# Side-chain swaps in a minibinder against a fungal MPN domain-containing protein

The target is an MPN domain-containing protein from fungi.

Target sequence: MRLPHVLQEQFLSLARPNTLKNIETCGILAGNLKNNVLTITTLILPKQTGTSDTCSTENEEDLFEFQNKHDLLTFGWIHTHPTQSCFLSSVDLHTHCSYQLMLPEAIAIVCSPSQTPNFGIFRLTDPPGLDIISTCRAERAFHTHPDKPIYTDASDTGFIEMINFDVNVVDLR

Starting binder sequence: REAIKQLFRDDLNDVLAAIKDPNATLAEKEAAIQRFQDALDRYGSQVEPPFLRFSEIKLAQLRSLIR

Here is the predicted structure of the unmutated complex.
Amino acid sequence: MRLPHVLQEQFLSLARPNTLKNIETCGILAGNLKNNVLTITTLILPKQTGTSDTCSTENEEDLFEFQNKHDLLTFGWIHTHPTQSCFLSSVDLHTHCSYQLMLPEAIAIVCSPSQTPNFGIFRLTDPPGLDIISTCRAERAFHTHPDKPIYTDASDTGFIEMINFDVNVVDLR
Amino acid sequence: REAIKQLFRDDLNDVLAAIKDPNATLAEKEAAIQRFQDALDRYGSQVEPPFLRFSEIKLAQLRSLIR
């Protein structure tokens, strides 16, 4: 998967007003499939509701219609942790499970501007993380999972290539 | 061929129309999904592999929009 190197800077700039208020921002990582290569070309900021530790997208049908009109595929998502460290919460794991079930290559990007490390690219392990999360029936938003590595750094797999292209920003907020 | 690609686009749009229709039942949405899946299964080998994969990803995304 090819990823624009300017993505982190651009997203943090767009997210800055909410970050200053300790509110999470989320975005959709979209792009194209050419020559069997997945390239993230577009950062979509959907209508959303954020708190200090959550962010949810709104109007998903309209988001799909926009992407379909422009021949865009969803390759993952990106969100901020304004004050928290760079990790996936249990809520984030369940969210990413939906992306990764649709596309095995799907990634989750976390930006933690006030912490070190301040940037992470993650995926669920498969096995066992994808199976554990997809079969998890805990009803609480935050809950425990089995003692196994549930997610991992996706950049360690060698499937992420950083490229020198501008990212196209679509702000639907 | 181009006719098959257009069939996939038409089936995709039928699913989206059903999802956005406030009067459509879950069964009608599922039927539209199944028609798109059946078309991919029947004719998928007759289009370029990247286009088939594109269409399969779109169907998976549409499935996630119905509950």
């Amino acid at each position: 998967m090819r990823l624009p190197h300017v993505l982190q800077e651009q997203f943090l700039s767009l997210a800055r007003p909410n970050t200053l208020k300790n509110i999470e921002t989320c975005g959709i990582l979209a792009g194209n499939l050419k020559n069997n290569v997945l390239t993230i070309t577009t950062l979509i900021l959907p209508k959303q509701t954020g708190t200090s530790d959550t962010c949810s997208t709104e109007n998903e049908e309209d988001l799909f219609e926009f992407q379909n009109k422009h021949d865009l595929l969803t390759f993952g998502w990106i969100h901020t942790h304004p004050t928290q460290s760079c990790f996936l919460s249990s809520v984030d794991l369940h969210t990413h499970c939906s992306y990764q079930l649709m596309l095995p290559e799907a990634i989750a990007i976390v930006c933690s501007p006030s912490q070190t490390p301040n940037f992470g690219i993650f995926r669920l392990t498969d096995p066992p993380g994808l199976d554990i999360i997809s079969t998890c029936r805990a009803e609480r938003a935050f809950h425990t999972h089995p003692d196994k590595p549930i997610y991992t750094d996706a950049s360690d797999t060698g499937f992420i290539e950083m490229i020198n292209f501008d990212v196209n920003v679509v702000d639907l907020r | 061929r181009e006719a098959i690609k257009q069939l996939f686009r038409d089936d995709l749009n039928d699913v989206l129309a059903a999802i956005k229709d406030p009067n459509a039942t879950l069964a009608e949405k599922e039927a539209a999904i199944q028609r798109f899946q059946d078309a991919l299964d029947r004719y998928g080998s007759q289009v370029e592999p990247p286009f088939l994969r594109f269409s399969e990803i779109k169907l998976a995304q549409l499935r996630s929009l119905i509950r």

All structures and binding effects described here are computed predictions that experiments would still have to confirm.

## Trial 1: p.Leu16Pro + p.Gln61Ala

The double swap p.Leu16Pro + p.Gln61Ala gives a poorer predicted binder, so the start remains the parent sequence. In the binder, Leu16 (helix 1) rests against the target's Phe64 and Glu65, while Gln61 (helix 3) touches target Phe64 and Met102 and hydrogen-bonds to Thr74. The variant cannot be placed reliably on the target. Proline may distort the helix, and alanine may leave a gap, but the two effects cannot be separated.

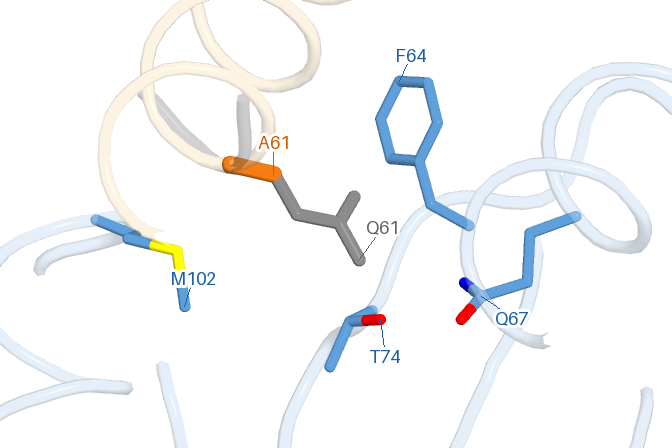
The p.Gln61Ala swap, with the old side chain gray, the new one orange, and target Phe64, Gln67, Thr74 and Met102 blue. Each close-up shows one of several predicted models, with close polar atoms joined by dashes; the description keeps to bonds found in a majority of the models.

## Trial 2: p.Leu12Val + p.Phe54Lys

With p.Leu12Val + p.Phe54Lys, the design comes out far ahead in the prediction and becomes the parent sequence. On binder helix 3, Phe54 lies against target Asp71 and Leu73. Lysine plausibly suits this mixed surface better, keeping the Leu73 contact while forming a salt bridge with Asp71.

On helix 1, the smaller Val12 still touches target Phe64 but releases target Asn68, which now hydrogen-bonds to binder Asn13 and Lys58. Lys58 gives up its bond to the backbone of target Leu72. Either swap, or both, could account for the gain.

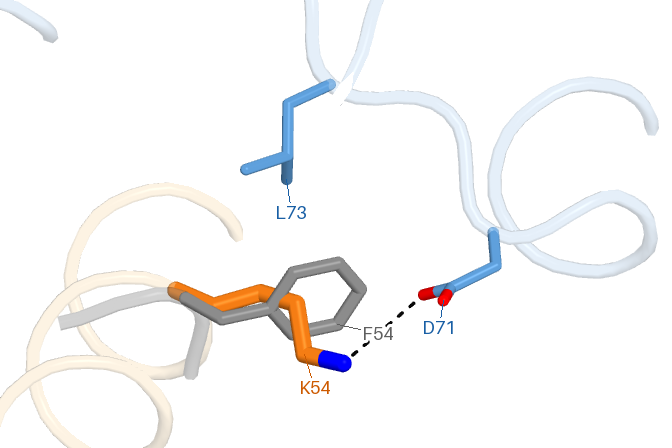
The p.Phe54Lys swap beside target Asp71 and Leu73.

## Trial 3: p.Gln61His

The p.Gln61His variant is a better predicted binder, and the swap is carried forward. Both side chains reach from helix 3 to target Phe64 and Met102, so the contacts alone do not explain the improvement. Histidine's flat, rigid ring may fit these nonpolar neighbours more closely.

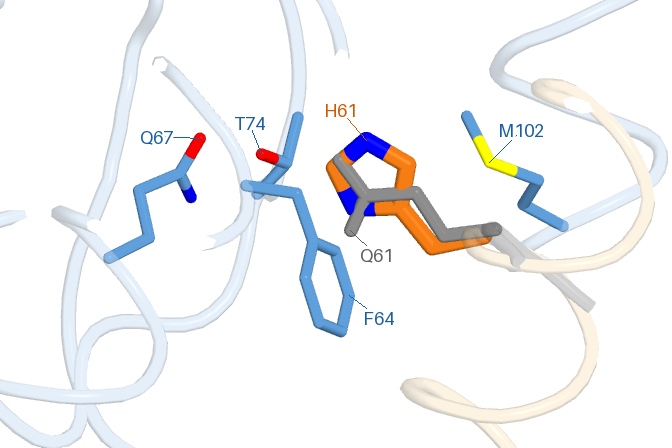
The p.Gln61His swap among target Phe64, Gln67, Thr74 and Met102.

## Trial 4: p.Leu65Arg

Introducing p.Leu65Arg puts the design far behind the parent sequence in the prediction. Binder Leu65, late in helix 3, touches target Glu60 and Phe64. Arginine forms a salt bridge with Glu60 but loses Phe64, which suggests that a charge pair is a poor substitute for nonpolar contact with this ring.

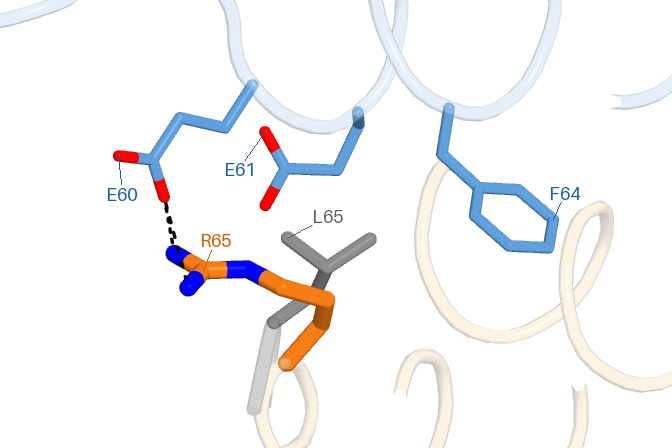
The p.Leu65Arg swap near target Glu60, Glu61 and Phe64.

## Trial 5: p.Lys58Tyr + p.Leu65Asp

Together, p.Lys58Tyr + p.Leu65Asp make a much poorer predicted binder, and neither helix 3 swap is kept. Binder Lys58 hydrogen-bonds to target Asn68 and touches Leu73. Tyrosine spreads across target Phe64, Asn68, Leu72 and Leu73 and bonds to the backbone of Gln67 and Leu72, while binder Arg9 also gains contacts.

Binder Asp65, however, loses leucine's hold on target Glu60 and Phe64, and binder Ile57 and Ala60 part from target Leu103 and Met102. Placing an acid near an acidic surface may cost more than the new contacts repay.

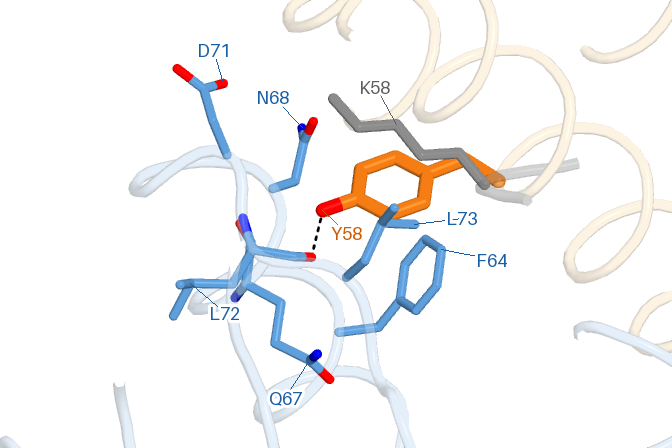
The p.Lys58Tyr swap with target Phe64, Gln67, Asn68, Asp71, Leu72 and Leu73.

## Trial 6: p.Ala60Leu + p.Leu65Trp

The pair p.Ala60Leu + p.Leu65Trp comes out far behind in the prediction. On binder helix 3, Leu60 touches target Met102 just as alanine does. Trp65 keeps leucine's partners, target Glu60 and Phe64, and adds Glu61, which binder Ile19 no longer reaches. The added bulk may crowd the interface, though neither swap is tested alone.

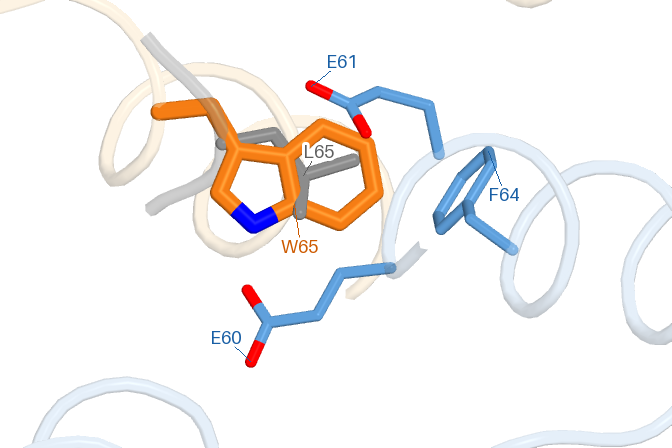
The p.Leu65Trp swap beside target Glu60, Glu61 and Phe64.

## Trial 7: p.Lys20His

A poorer predicted binder results from p.Lys20His. From binder helix 1, Lys20 forms salt bridges with target Asp62 and Glu65. Histidine, shorter and mostly uncharged, manages only a hydrogen bond to Glu65, and binder Asn13 loses its bond to target Asn68. This acidic patch appears to prefer a long, positive side chain.

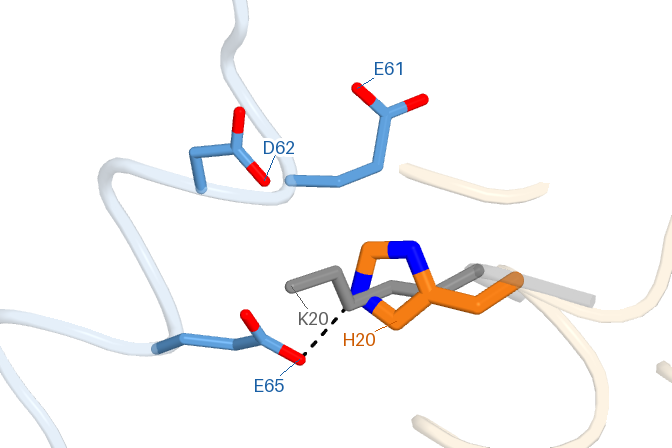
The p.Lys20His swap near target Glu61, Asp62 and Glu65.

## Trial 8: p.Leu16Trp

The prediction places p.Leu16Trp far behind the parent sequence. On helix 1, tryptophan retains leucine's contacts with target Phe64 and Glu65 and adds Glu61. Binder Lys58 gains a salt bridge to target Asp71, but binder Lys20 loses its bridge to target Asp62. The large ring may shift how the binder sits.

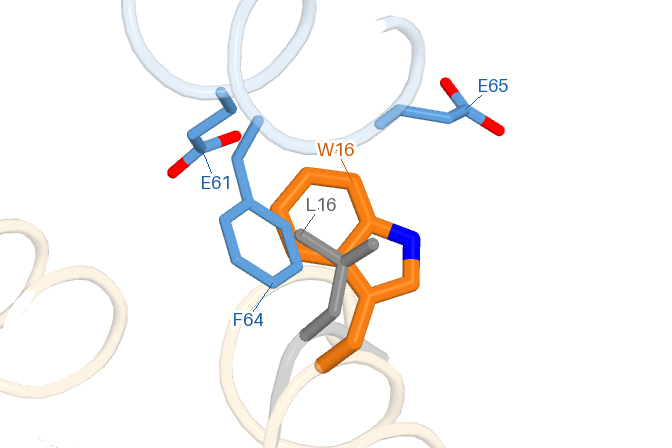
The p.Leu16Trp swap with target Glu61, Phe64 and Glu65.

## Trial 9: p.Leu65Ala

With p.Leu65Ala, the design is a much poorer predicted binder. Leucine reaches from helix 3 to target Glu60 and Phe64, whereas alanine makes no lasting contact. Since alanine suits helices and adds no charge, the likeliest cause is simply the missing nonpolar surface.

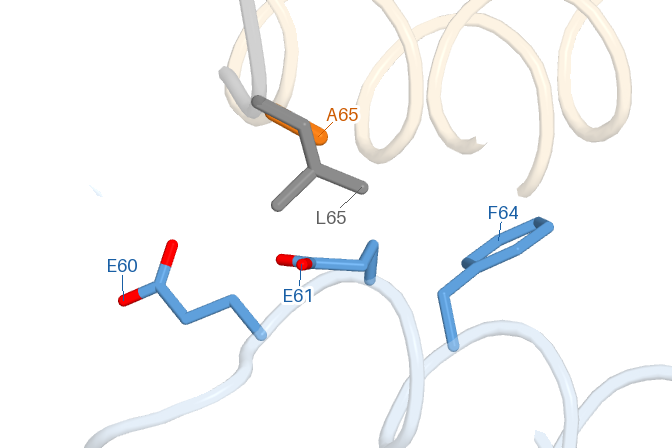
The p.Leu65Ala swap near target Glu60, Glu61 and Phe64.

## Trial 10: p.His61Ile

The p.His61Ile variant comes out far behind in the prediction. Isoleucine on helix 3 meets the same target residues as histidine, Phe64 and Met102, and binder Lys58 even gains contact with Phe64. The contacts leave the drop unexplained, although a branched side chain may fit less well than a flat, polar ring.

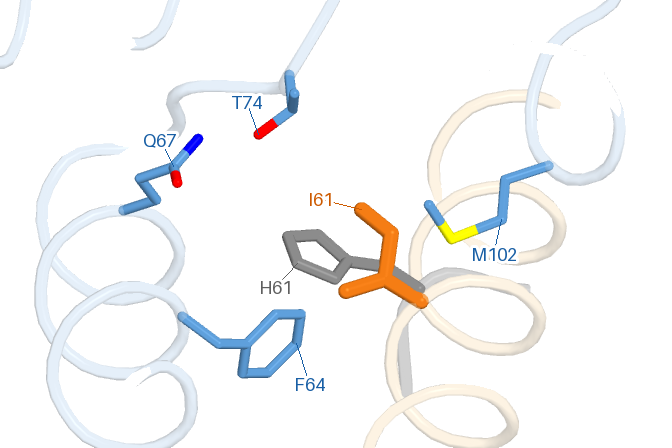
The p.His61Ile swap among target Phe64, Gln67, Thr74 and Met102.

## Trial 11: p.Ile33Ala + p.Pro50Asp

Combining p.Ile33Ala + p.Pro50Asp yields a better predicted binder, which becomes the parent sequence. Binder position 33, on helix 2, has no lasting target contact with either side chain. On helix 3, Pro50 only grazes target Leu33 and Asn36, whereas Asp50 lies against target Lys34 and hydrogen-bonds to the backbone of the loop residues Asn35 and Asn36.

Binder Arg53, Ser64 and Leu65 also gain contacts with target Asn36, Met102 and Glu61, respectively. A carboxylate is a good partner for backbone NH groups, so anchoring this loop plausibly helps, but a contribution from Ala33 cannot be excluded.

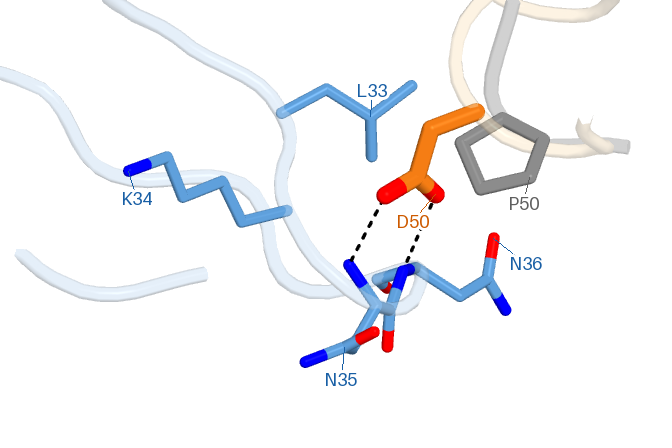
The p.Pro50Asp swap beside target Leu33, Lys34, Asn35 and Asn36.

## Trial 12: p.Leu62Tyr

The swap p.Leu62Tyr makes a much poorer predicted binder. Either side chain reaches target Phe64 from helix 3, but tyrosine rearranges the surrounding contacts. Binder Val15 replaces Val12 against Phe64, and binder Asn13 and Leu65 lose target Asn68 and Glu61, respectively. New contacts from binder Lys20 and Lys58 apparently cannot offset a ring too large for this spot.

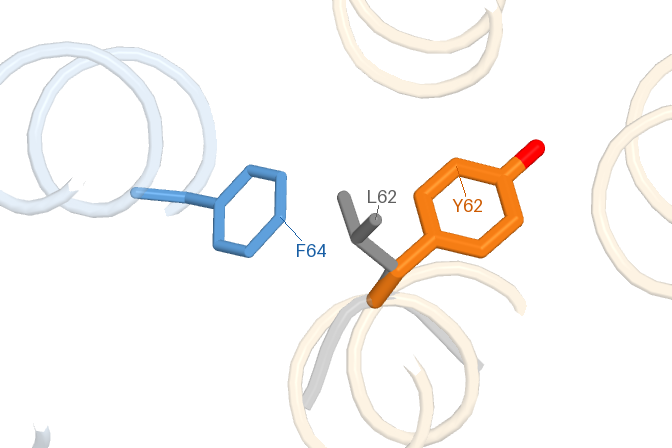
The p.Leu62Tyr swap next to target Phe64.

## Trial 13: p.Arg63Lys

In the prediction, p.Arg63Lys comes out about level with the parent sequence, which stays unchanged. Although this position is on helix 3, neither side chain steadily engages the target. Both are positive, so little change is expected.

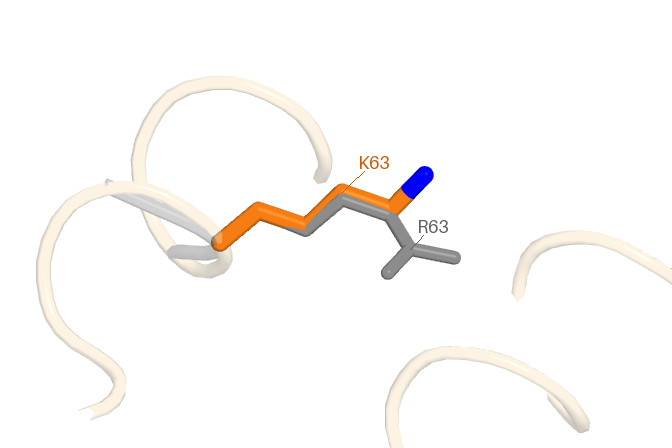
The p.Arg63Lys swap, with no target residue close enough to draw.

## Trial 14: p.Leu16Arg + p.Ala60Met

The design carrying p.Leu16Arg + p.Ala60Met is a poorer predicted binder. On helix 1, Arg16 keeps leucine's contacts with target Phe64 and Glu65 and adds a salt bridge to the latter. On helix 3, Met60 touches target Met102 as alanine does. Binder Asn13 loses its bond to target Asn68. That loss, or the cost of putting a charge beside Phe64, may matter, but neither swap can be singled out.

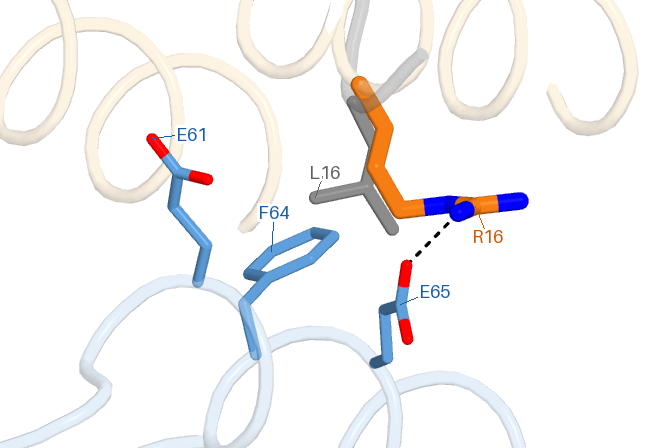
The p.Leu16Arg swap with target Glu61, Phe64 and Glu65.

## Trial 15: p.Glu30Arg + p.Ser45Asp

Predicted binding is essentially unchanged by p.Glu30Arg + p.Ser45Asp, and the parent sequence stands. Both positions lie on binder helix 2 and have no stable target contact before or after, which probably explains why the altered charges are tolerated.

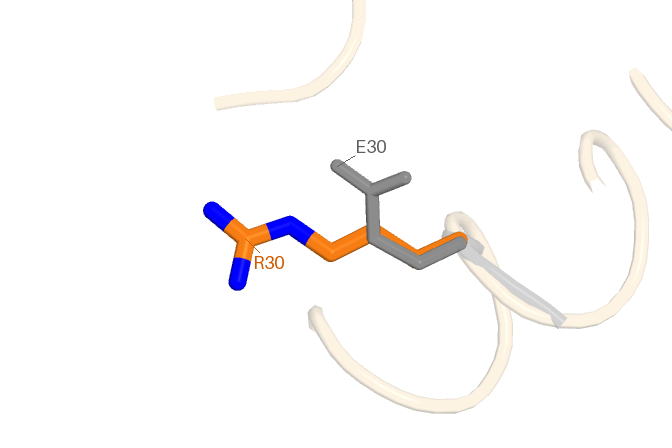
The p.Glu30Arg swap, with no target residue near enough to show.

## Trial 16: p.Val12Thr

The p.Val12Thr variant is a comparable predicted binder and is not carried forward. Threonine has nearly the shape of valine, with a hydroxyl replacing one methyl, and it preserves the contact from helix 1 to target Phe64. Size may matter more here than strictly nonpolar character.

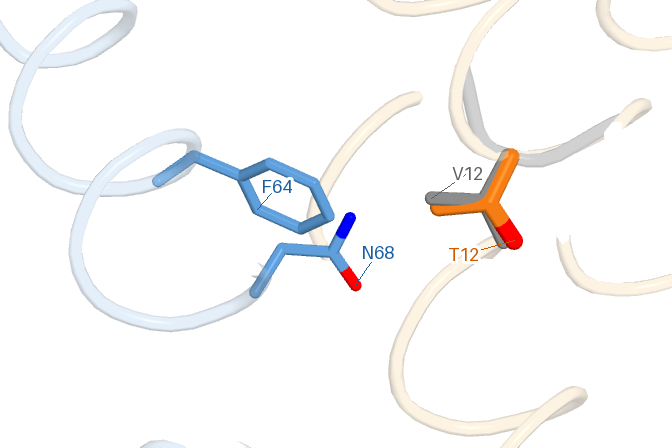
The p.Val12Thr swap near target Phe64 and Asn68.

## Trial 17: p.Val12Tyr + p.Ile19Thr

With p.Val12Tyr + p.Ile19Thr, the design falls far behind in the prediction. On binder helix 1, Tyr12 trades valine's contact with target Phe64 for contact and a hydrogen bond with Asn68, while Thr19 loses isoleucine's contact with target Glu61. Binder Asn13, Leu16 and Lys20 also lose links to target Asn68, Glu65 and Asp62, respectively. Together the swaps seem to loosen this whole face of the helix.

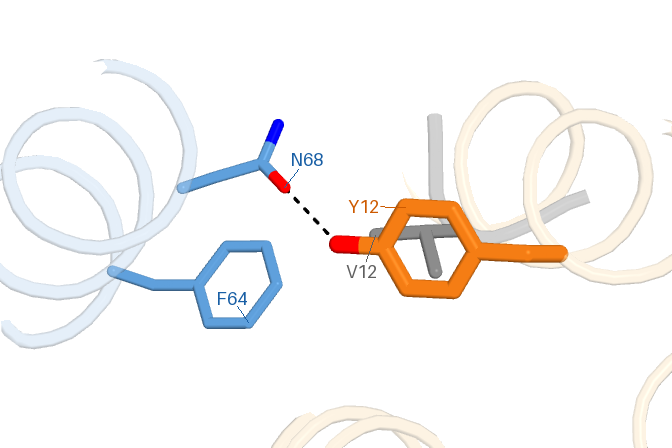
The p.Val12Tyr swap beside target Phe64 and Asn68.

## Trial 18: p.Ile19Asn + p.Leu65Tyr

The combination p.Ile19Asn + p.Leu65Tyr is a much poorer predicted binder. On helix 1, Asn19 only brushes target Glu61, where isoleucine rests against it. On helix 3, Tyr65 keeps leucine's contacts with target Glu60, Glu61 and Phe64 and adds a hydrogen bond to the Glu60 backbone. Reduced contact at the first site, extra bulk at the second, or both could be responsible.

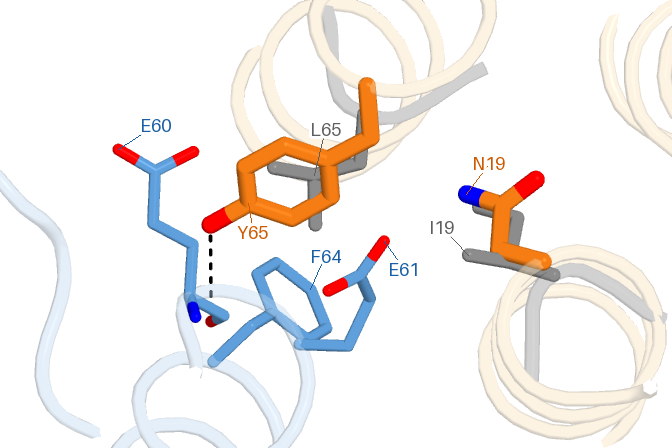
The p.Ile19Asn + p.Leu65Tyr swaps with target Glu60, Glu61 and Phe64.

## Trial 19: p.Leu62Phe

The p.Leu62Phe variant comes out far behind in the prediction. Phenylalanine keeps leucine's contact from helix 3 to target Phe64, but causes much the same rearrangement as tyrosine. Binder Val15 replaces Val12 against Phe64, and binder Asn13 loses target Asn68. Binder Lys20 also loses its bridge to target Asp62. The parallel points to the ring's bulk, more than tyrosine's hydroxyl, as the likely problem.

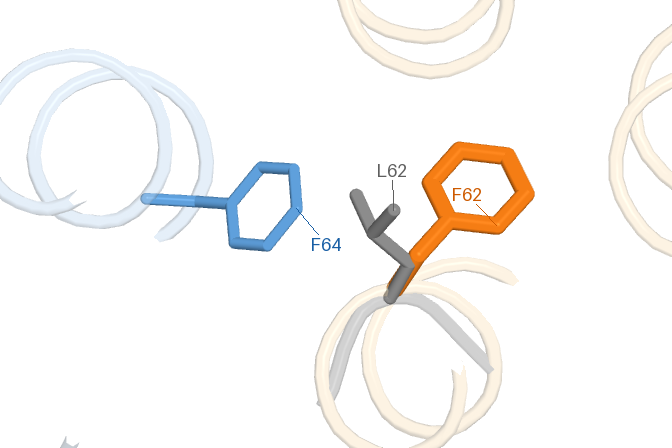
The p.Leu62Phe swap next to target Phe64.

## The resulting design

The best design of the series carries p.Leu12Val + p.Ile33Ala + p.Pro50Asp + p.Phe54Lys + p.Gln61His. It is a far better predicted binder than the start, and its interface is modelled with confidence.

Final binder sequence: REAIKQLFRDDVNDVLAAIKDPNATLAEKEAAAQRFQDALDRYGSQVEPDFLRKSEIKLAHLRSLIR

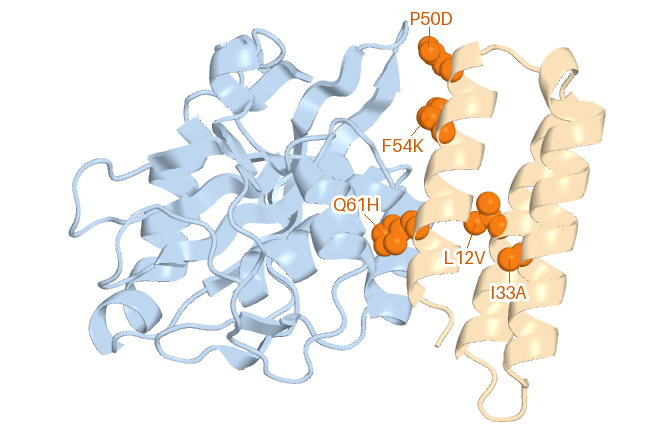
The whole final complex, with the target pale blue, the binder pale orange, and side chains that differ from the start as orange spheres.

## What this target wants from a binder

The predictions favor a close fit around target Phe64, supplied by binder helices 1 and 3. That means leucine at binder positions 16, 62 and 65, a compact valine or threonine at 12, and histidine over glutamine or isoleucine at 61.

Around this centre, they favor complementary charges and hydrogen bonds. Binder Lys20 pairs with target Asp62 and Glu65. The leading design also places binder Lys54 at target Asp71 and binder Asp50 at the target's Asn35 and Asn36 loop, though neither is tested alone. It keeps binder Asn13 and Lys58 bonded to target Asn68, and binder Ile19 against target Glu61.

The predictions disfavor tryptophan at binder position 16, aromatic rings at 62, histidine at 20, and a very small or charged side chain at 65. Paired swaps also cast doubt on proline or arginine at 16, polar residues at 19, and aromatic rings at 12 or 65. Overall, they favor preserving the fit around target Phe64 over adding a salt bridge or hydrogen bond that disturbs it.